# Shaping a helical minibinder against a bacterial DUF721 protein

The starting design is a 63-residue minibinder with two helices joined by a loop. Its target is a bacterial DUF721 domain-containing protein, and at the outset the model cannot say with confidence where the binder sits on it. All structures and binding effects here are model predictions, so experiments might show something different.

Target sequence: MPSNDQGTLMETNRRKDSPTPLKDILTALLADSKLPFNPQDAFIWKIWDEVVGPAIARNAQPLWIKDRRLRVKVSDPIWLQELSYLEGSVREKLNARLGRQAVEKIEFRLSSR

Starting binder: GLEELEAEAESIALQIKAILAENREAFKEPEPDEETDRNRNETQQLFAKLFSVLEAIREAKAQ

Folding the sequences together gives this model.
């Protein structure tokens, strides 16, 4: 059956090429109402280092956000207590940069990786 | 250029779609295993990268 008709030229119907495949892919991806998170919360990953500074960023990185709870993996247990004290300040800075109350709580979790 | 950026964005979007399709129910579990946590984190990082590439595309088109 695969007398594939490559070069059929039936695809010469390229009048100004319709929408790029990228737009179609993005539309389908963002319209998926079953996404387990708000895609715009990914912006947290872009601003994290600036918000917390390089020392914290080396030792703590966002892991996941769901239901406005941001989970942050922490690479060294000595940082857990300090970061817990800083939770409110970090949360407020994140939300200010995002322009909305995207994060209601930050949970710091020790991660072996 | 612009064609490379658009190809990169398409590749990232397809990766996200594949991970979501395979992990949608696992992502809802209250006590996920380590693999699920890695897949969640990868998905969020891919979204961040996607938005970065989309921004570059917008800049290239404004020129």
């Amino acid at each position: 059956m695969p007398s594939n008709d490559q070069g059929t030229l039936m695809e010469t119907n390229r009048r100004k090429d319709s929408p790029t495949p990228l737009k179609d892919i993005l539309t389908a991806l963002l319209a998926d109402s079953k996404l387990p998170f708000n895609p715009q919360d990914a912006f947290i990953w872009k601003i994290w280092d600036e918000v917390v500074g390089p020392a914290i960023a080396r030792n703590a990185q966002p892991l996941w956000i769901k239901d406005r709870r941001l989970r942050v993996k922490v690479s060294d247990p000595i940082w857990l207590q300090e970061l817990s004290y800083l939770e409110g300040s970090v949360r407020e800075k994140l939300n200010a940069r995002l322009g909305r109350q995207a994060v209601e709580k930050i949970e710091f979790r020790l991660s072996s990786r | 250029g612009l064609e490379e950026l658009e190809a990169e964005a398409e590749s990232i979007a397809l990766q996200i779609k594949a991970i979501l399709a395979e992990n949608r129910e696992a992502f809802k579990e209250p006590e996920p295993d380590e693999e699920t946590d890695r897949n969640r984190n990868e998905t969020q990082q891919l979204f961040a990268k996607l938005f970065s590439v989309l921004e570059a595309i917008r800049e290239a088109k404004a020129q």

Each design makes substitutions in the best binder so far, the incumbent, and is compared with it. Substitutions always refer to binder residues.

## The faces of the two helices

What happens with Glu10Asp/Ala48Asn, one substitution in each helix? The design ranks lower than the start. The first change shortens an acidic side chain and the second replaces a methyl group with a polar amide. Neither binder has a reliable placement, so contacts cannot explain the drop.

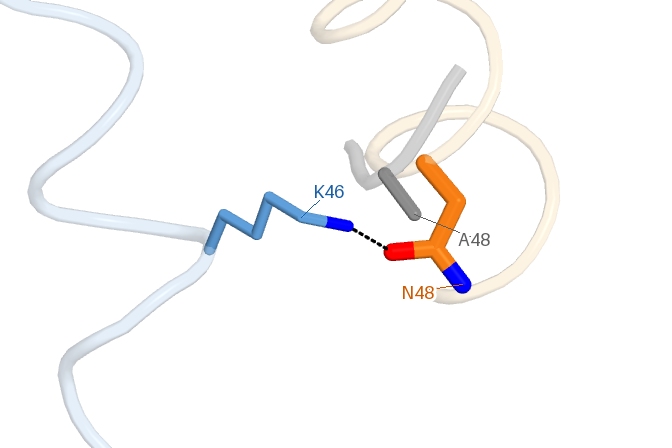
Ala48Asn near target Lys46, with the old binder laid onto the new pose and, as in every close-up, the old side chain gray, the new one orange and target residues blue. Dashes in these pictures mark polar contacts in a single prediction; the text follows the consensus of the predictions, so the two can differ.

How does Glu10Phe/Leu54Ile fare? Predicted binding is essentially unchanged. The model does now place the binder, with Phe10 against target Pro21, Leu22 and Ile25, and Ile54 against target Leu26. These are chemically sensible nonpolar pairings, but they bring no advantage over the start, which remains the incumbent.

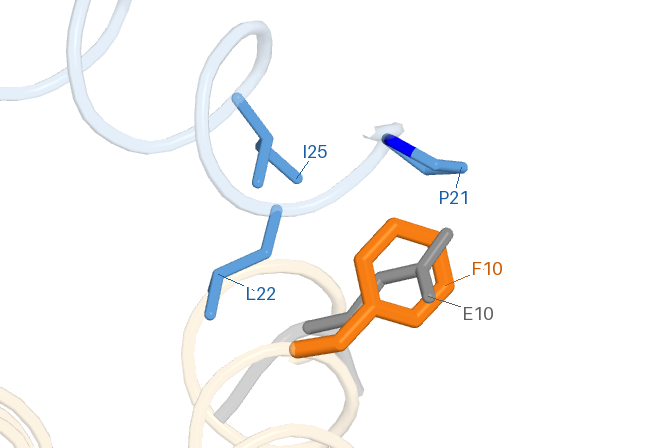
Glu10Phe with target Pro21, Leu22 and Ile25.

What about Phe47Met/Leu50Glu, both in helix 2? This design ranks about level with the start and is set aside. The flexible Met47 lies among target Leu35, Phe37, Pro39 and Ala42, while Glu50 rests on target Leu26. A leucine offers nothing to a carboxylate, so a gain and a cost might be cancelling, though the pair cannot be separated.

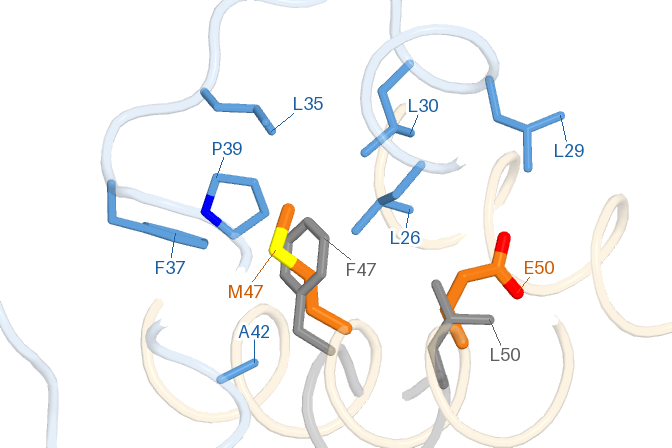
Phe47Met/Leu50Glu with target residues including Leu26, Leu35, Phe37, Pro39 and Ala42.

Does Ala9Leu/Lys17Ala, in helix 1, make a difference? The ranking hardly moves. Adding nonpolar bulk at one position and removing a positive charge at another leaves the binder's placement uncertain, with no dependable contacts to interpret. The start stays.

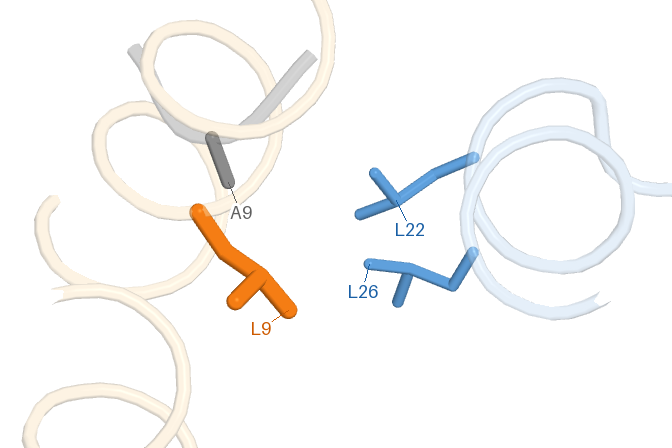
Ala9Leu with target Leu22 and Leu26.

## Along helix 2

What does Ala48Trp do alone? Predicted binding is improved, and this design becomes the incumbent. The binder now has a well-defined position, with Trp48 lying against target Ala42, Trp45 and Lys46. An indole ring can cover both an aromatic neighbor and the hydrocarbon stem of a lysine, which probably helps seat helix 2 in a way the small alanine did not.

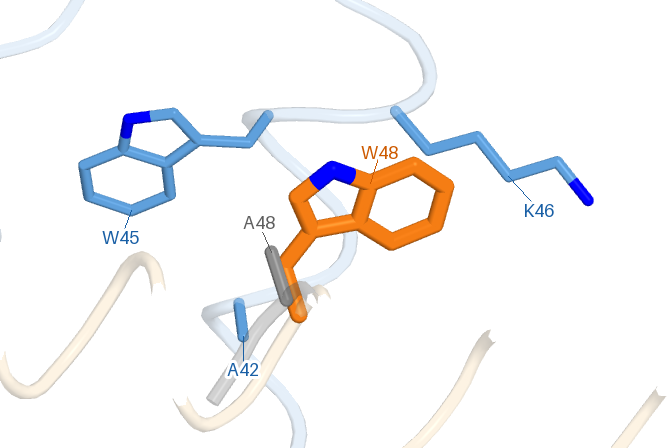
Ala48Trp with target Ala42, Trp45 and Lys46.

How does the complex respond to Leu50Gln/Leu54Gln? The modelled interaction gets much weaker. In the incumbent, both leucines touch target Leu26, and Leu54 also reaches target Leu22. With the glutamines, the model loses confidence in the placement. Burying two amides against leucines, which offer them no side-chain hydrogen bonds, is a likely cost, but its division between the positions is unknown.

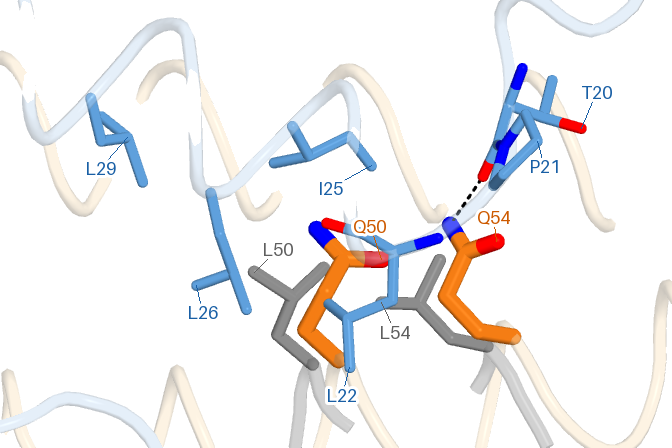
Leu50Gln/Leu54Gln with target residues including Leu22, Ile25, Leu26 and Leu29.

And Ala9Leu/Leu50Phe, which enlarges two nonpolar side chains? It ranks far worse. The incumbent's Ala9 meets target Leu22 and its Leu50 meets target Leu26, whereas the variant has no settled position. Crowding is plausible. Ala9Leu was part of a neutral pair earlier, but that binder had no defined fit to disturb, so either substitution could be responsible here.

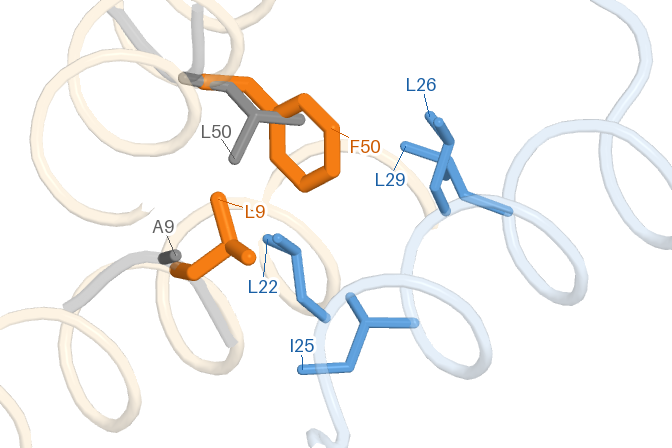
Ala9Leu/Leu50Phe with target Leu22, Ile25, Leu26 and Leu29.

What follows from Gln44Lys/Phe51Tyr? Predicted binding is sharply reduced. Gln44 had nestled among target Phe37, Trp45 and Trp64 and hydrogen-bonded to the backbone of target Ile65, while Phe51 had covered target Pro39, Gln40 and Ala42. The variant cannot be placed reliably. Lysine lacks the amide's ability to both donate and accept hydrogen bonds, and tyrosine adds a hydroxyl that needs room and a partner. Either might upset the fit.

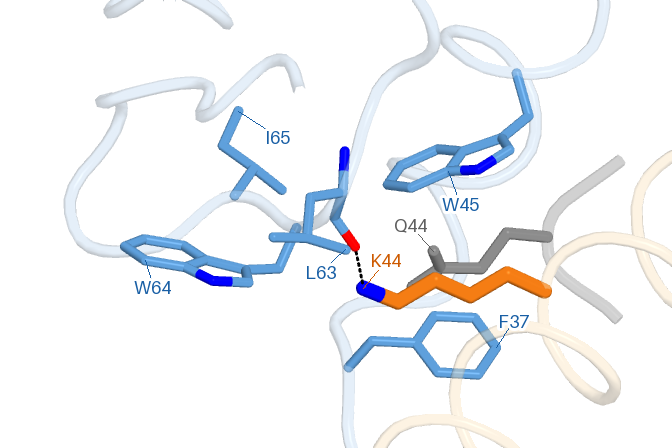
Gln44Lys with target Phe37, Trp45, Leu63, Trp64 and Ile65.

Where does Asn41Phe/Leu50Phe land? Far below the incumbent in the ranking. Asn41 had touched target Leu63 and hydrogen-bonded to its backbone, a bond that a phenyl ring cannot make, and Leu50 had rested on target Leu26. No trustworthy pose remains. Both designs with Phe50 have dropped steeply, which casts suspicion on it, although each carries another substitution.

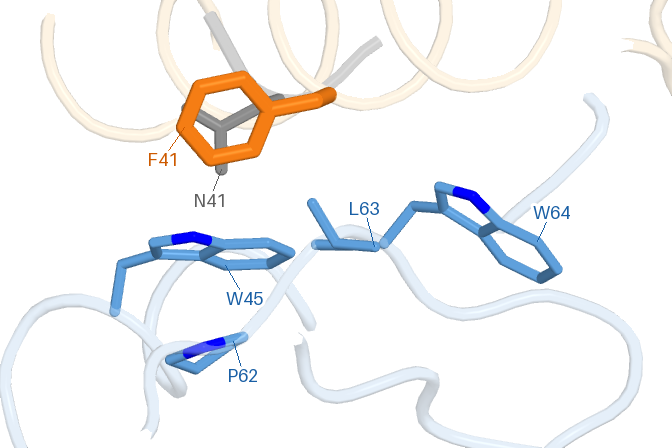
Asn41Phe with target Trp45, Pro62, Leu63 and Trp64.

What is the effect of Phe51Val by itself? It is predicted to destabilize the complex, and the drop belongs to this position alone. The ring's contacts with target Pro39, Gln40 and Ala42 give way to an uncertain placement. Valine is nonpolar too, but it is shorter and less comfortable in a helix, so the site seems to need reach as well as hydrophobicity.

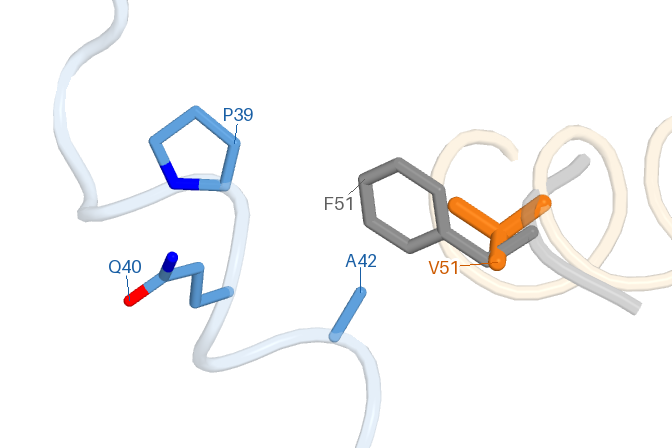
Phe51Val with target Pro39, Gln40 and Ala42.

## Helix 1 and the approach to the loop

How does Ala9Ile/Phe27Arg compare? The design ranks much lower. Ala9 had touched target Leu22 and Phe27 had lain against target Pro36, but the model no longer finds a convincing arrangement. The branched isoleucine may crowd its neighbor, and arginine may be a poor stand-in for an aromatic ring against proline. Neither explanation is tested separately.

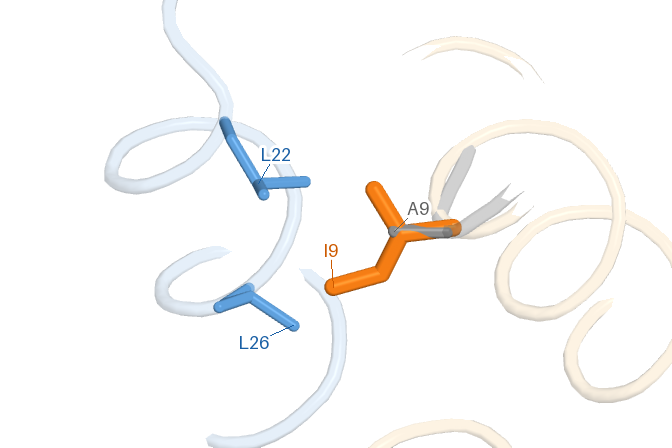
Ala9Ile with target Leu22 and Leu26, the variant laid onto the earlier design's pose.

What comes of Leu14Ala/Lys28Glu? The modelled interaction weakens greatly, and the Ala48Trp design remains the incumbent. Leu14 had no consistent target contact, and Lys28 only grazed target Lys66, where an acidic neighbor might even seem welcome. Yet the variant's placement becomes uncertain. The contacts do not account for this result.

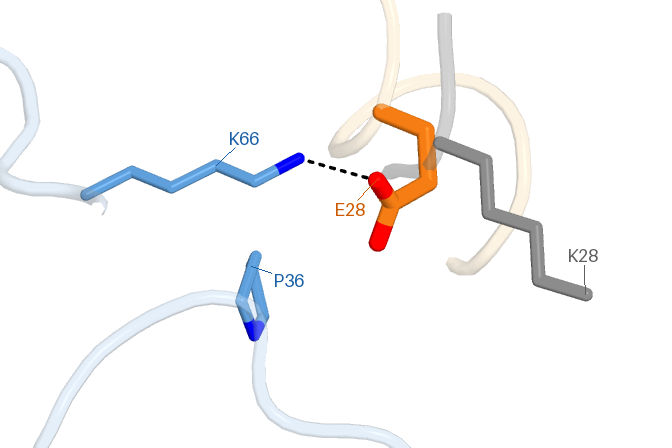
Lys28Glu with target Pro36 and Lys66.

## Around target Phe37, Lys46 and Trp64

What does Arg40Leu/Ser52Asp do in helix 2? Predicted binding is greatly improved, and both substitutions are carried forward. Arg40 had touched target Trp64 while holding its positive charge close to target Lys66. Leu40 removes that likely repulsion and fits against target Phe37, Trp64 and Lys66. Ser52 had no lasting partner, whereas Asp52 forms a salt bridge with target Lys46. Both changes suit a positively charged surface, and neither can claim the gain alone.

The surroundings adjust too. Binder Phe27 meets target Phe37, and the backbones of binder Glu29 and Pro30 hydrogen-bond to target Lys66 and Arg69, respectively. Binder Leu20 leaves target Pro36, and binder Trp48 leaves target Lys46.

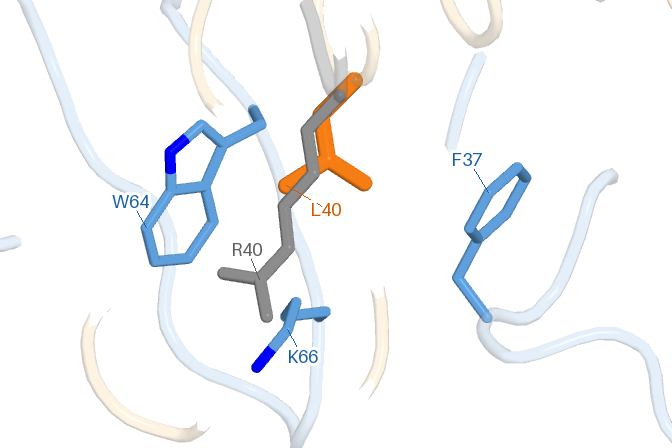
Arg40Leu with target Phe37, Trp64 and Lys66.

How does Arg24Asn/Phe51Asp rank against this new incumbent? It ranks worse. Arg24 had made a salt bridge with target Asp32 and a hydrogen bond to the backbone of target Lys34; the shorter Asn24 merely brushes that lysine. Asp51 gains a salt bridge with target Lys46 but gives up the ring's contacts with target Pro39, Gln40 and Phe43. Binder Phe27 also parts from target Phe37. As with valine, losing the ring at 51 is a likely cost, though position 24 may contribute.

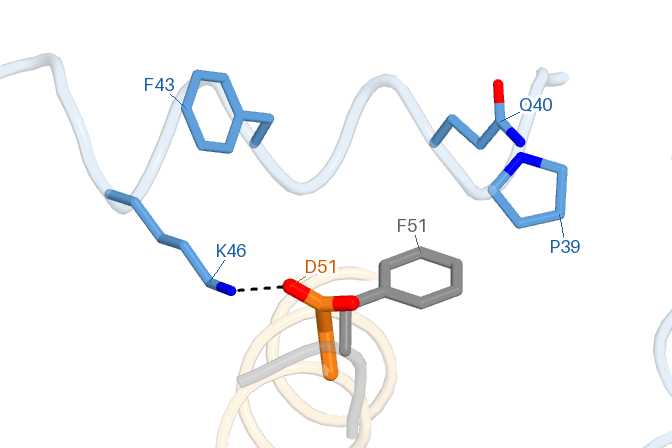
Phe51Asp with target Pro39, Gln40, Phe43 and Lys46.

What about Phe47Tyr/Trp48Ala? The pair is predicted to stabilize the complex, and the design takes over as incumbent. Tyr47 keeps the phenylalanine's contacts with target Leu29, Phe37 and Pro39, adds target Leu30, and hydrogen-bonds to the backbone of target Leu29. Ala48 still touches target Ala42 but no longer reaches target Trp45. Elsewhere, binder Glu10 loses target Ile25 and binder Phe27 loses target Phe37.

A hydroxyl with a backbone partner is an appealing explanation, but the two changes are not isolated. The tryptophan that helped the starting design is evidently dispensable in this setting.

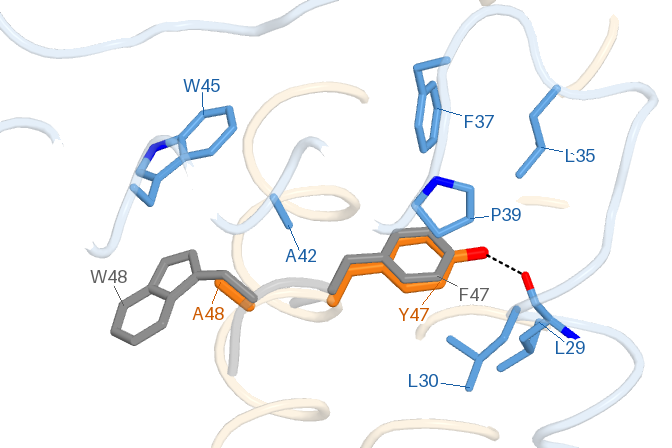
Phe47Tyr/Trp48Ala with target residues including Leu29, Leu30, Phe37, Pro39, Ala42 and Trp45.

## The loop and the rim of the interface

Does Lys28Met/Glu29Arg shift the balance? Predicted binding stays about the same, so the incumbent holds. Lys28 had only skimmed target Lys34, Pro36 and Lys66, while Met28 settles against target Pro36. Arg29 keeps the hydrogen bond that Glu29 made to target Lys66. That bond uses the binder's backbone, which may be why it survives a reversal of side-chain charge.

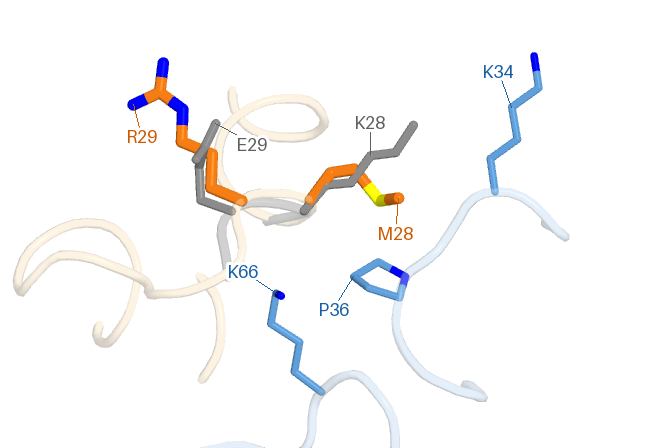
Lys28Met/Glu29Arg with target Lys34, Pro36 and Lys66.

And what of Glu10Leu/Arg24Leu? The ranking is effectively unchanged, and the substitutions are not kept. Leu10 touches target Leu22 just as Glu10 did. At position 24, the salt bridge with target Asp32 is exchanged for a nonpolar contact with target Leu35. The trade may be roughly even, suggesting that this salt bridge is replaceable.

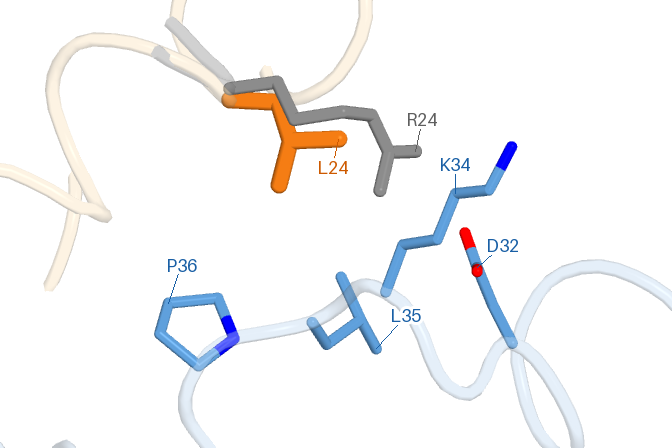
Arg24Leu with target Asp32, Lys34, Leu35 and Pro36.

## What this target wants

The best design overall carries Arg40Leu/Phe47Tyr/Ser52Asp, with position 48 back at its original alanine. It ranks far better than the start and has a confidently predicted interface.

Final binder: GLEELEAEAESIALQIKAILAENREAFKEPEPDEETDRNLNETQQLYAKLFDVLEAIREAKAQ

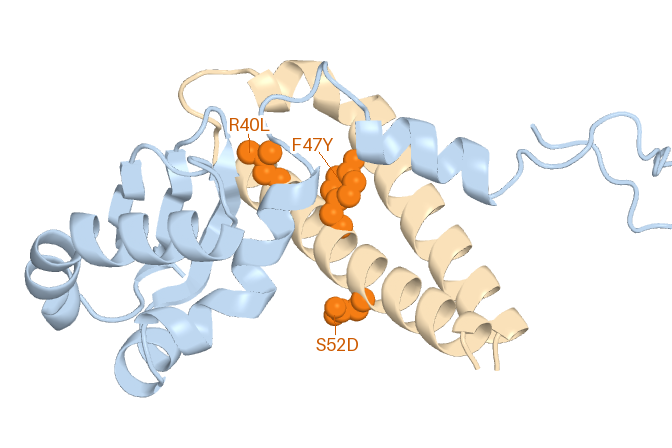
The whole final complex, with the target pale blue, the binder pale orange and the side chains that differ from the start as orange spheres.

The predictions favor an interface carried mainly by helix 2. Binder position 51 suits a large nonpolar ring over target Leu30, Pro39, Gln40 and Phe43. Position 47 suits a tyrosine, joining the nonpolar patch around target Phe37 while bonding to the backbone of target Leu29. Leucines at 50 and 54 cover target Leu26, and the amides of Asn41 and Gln44 bond to the backbones of target Leu63 and Ile65, respectively.

Charge appears to matter beside this core. The predictions favor a nonpolar residue at 40, against target Phe37 and Trp64, together with an acid at 52 facing target Lys46. In the final model, binder Glu31 also pairs with target Arg69 and Arg71, although it was never varied. Position 48 depends on context, and positions 10, 24, 28 and 29 accept some substitutions.

The clearest thing to avoid is shrinking Phe51. Paired substitutions also argue against extra bulk at 9 or 50, glutamines at both 50 and 54, replacing the amides at 41 and 44, losing the ring at 27, and keeping a positive charge at 40 beside target Lys66. The predictions favor side chains matched to each site in size and polarity over a general increase in hydrophobic surface.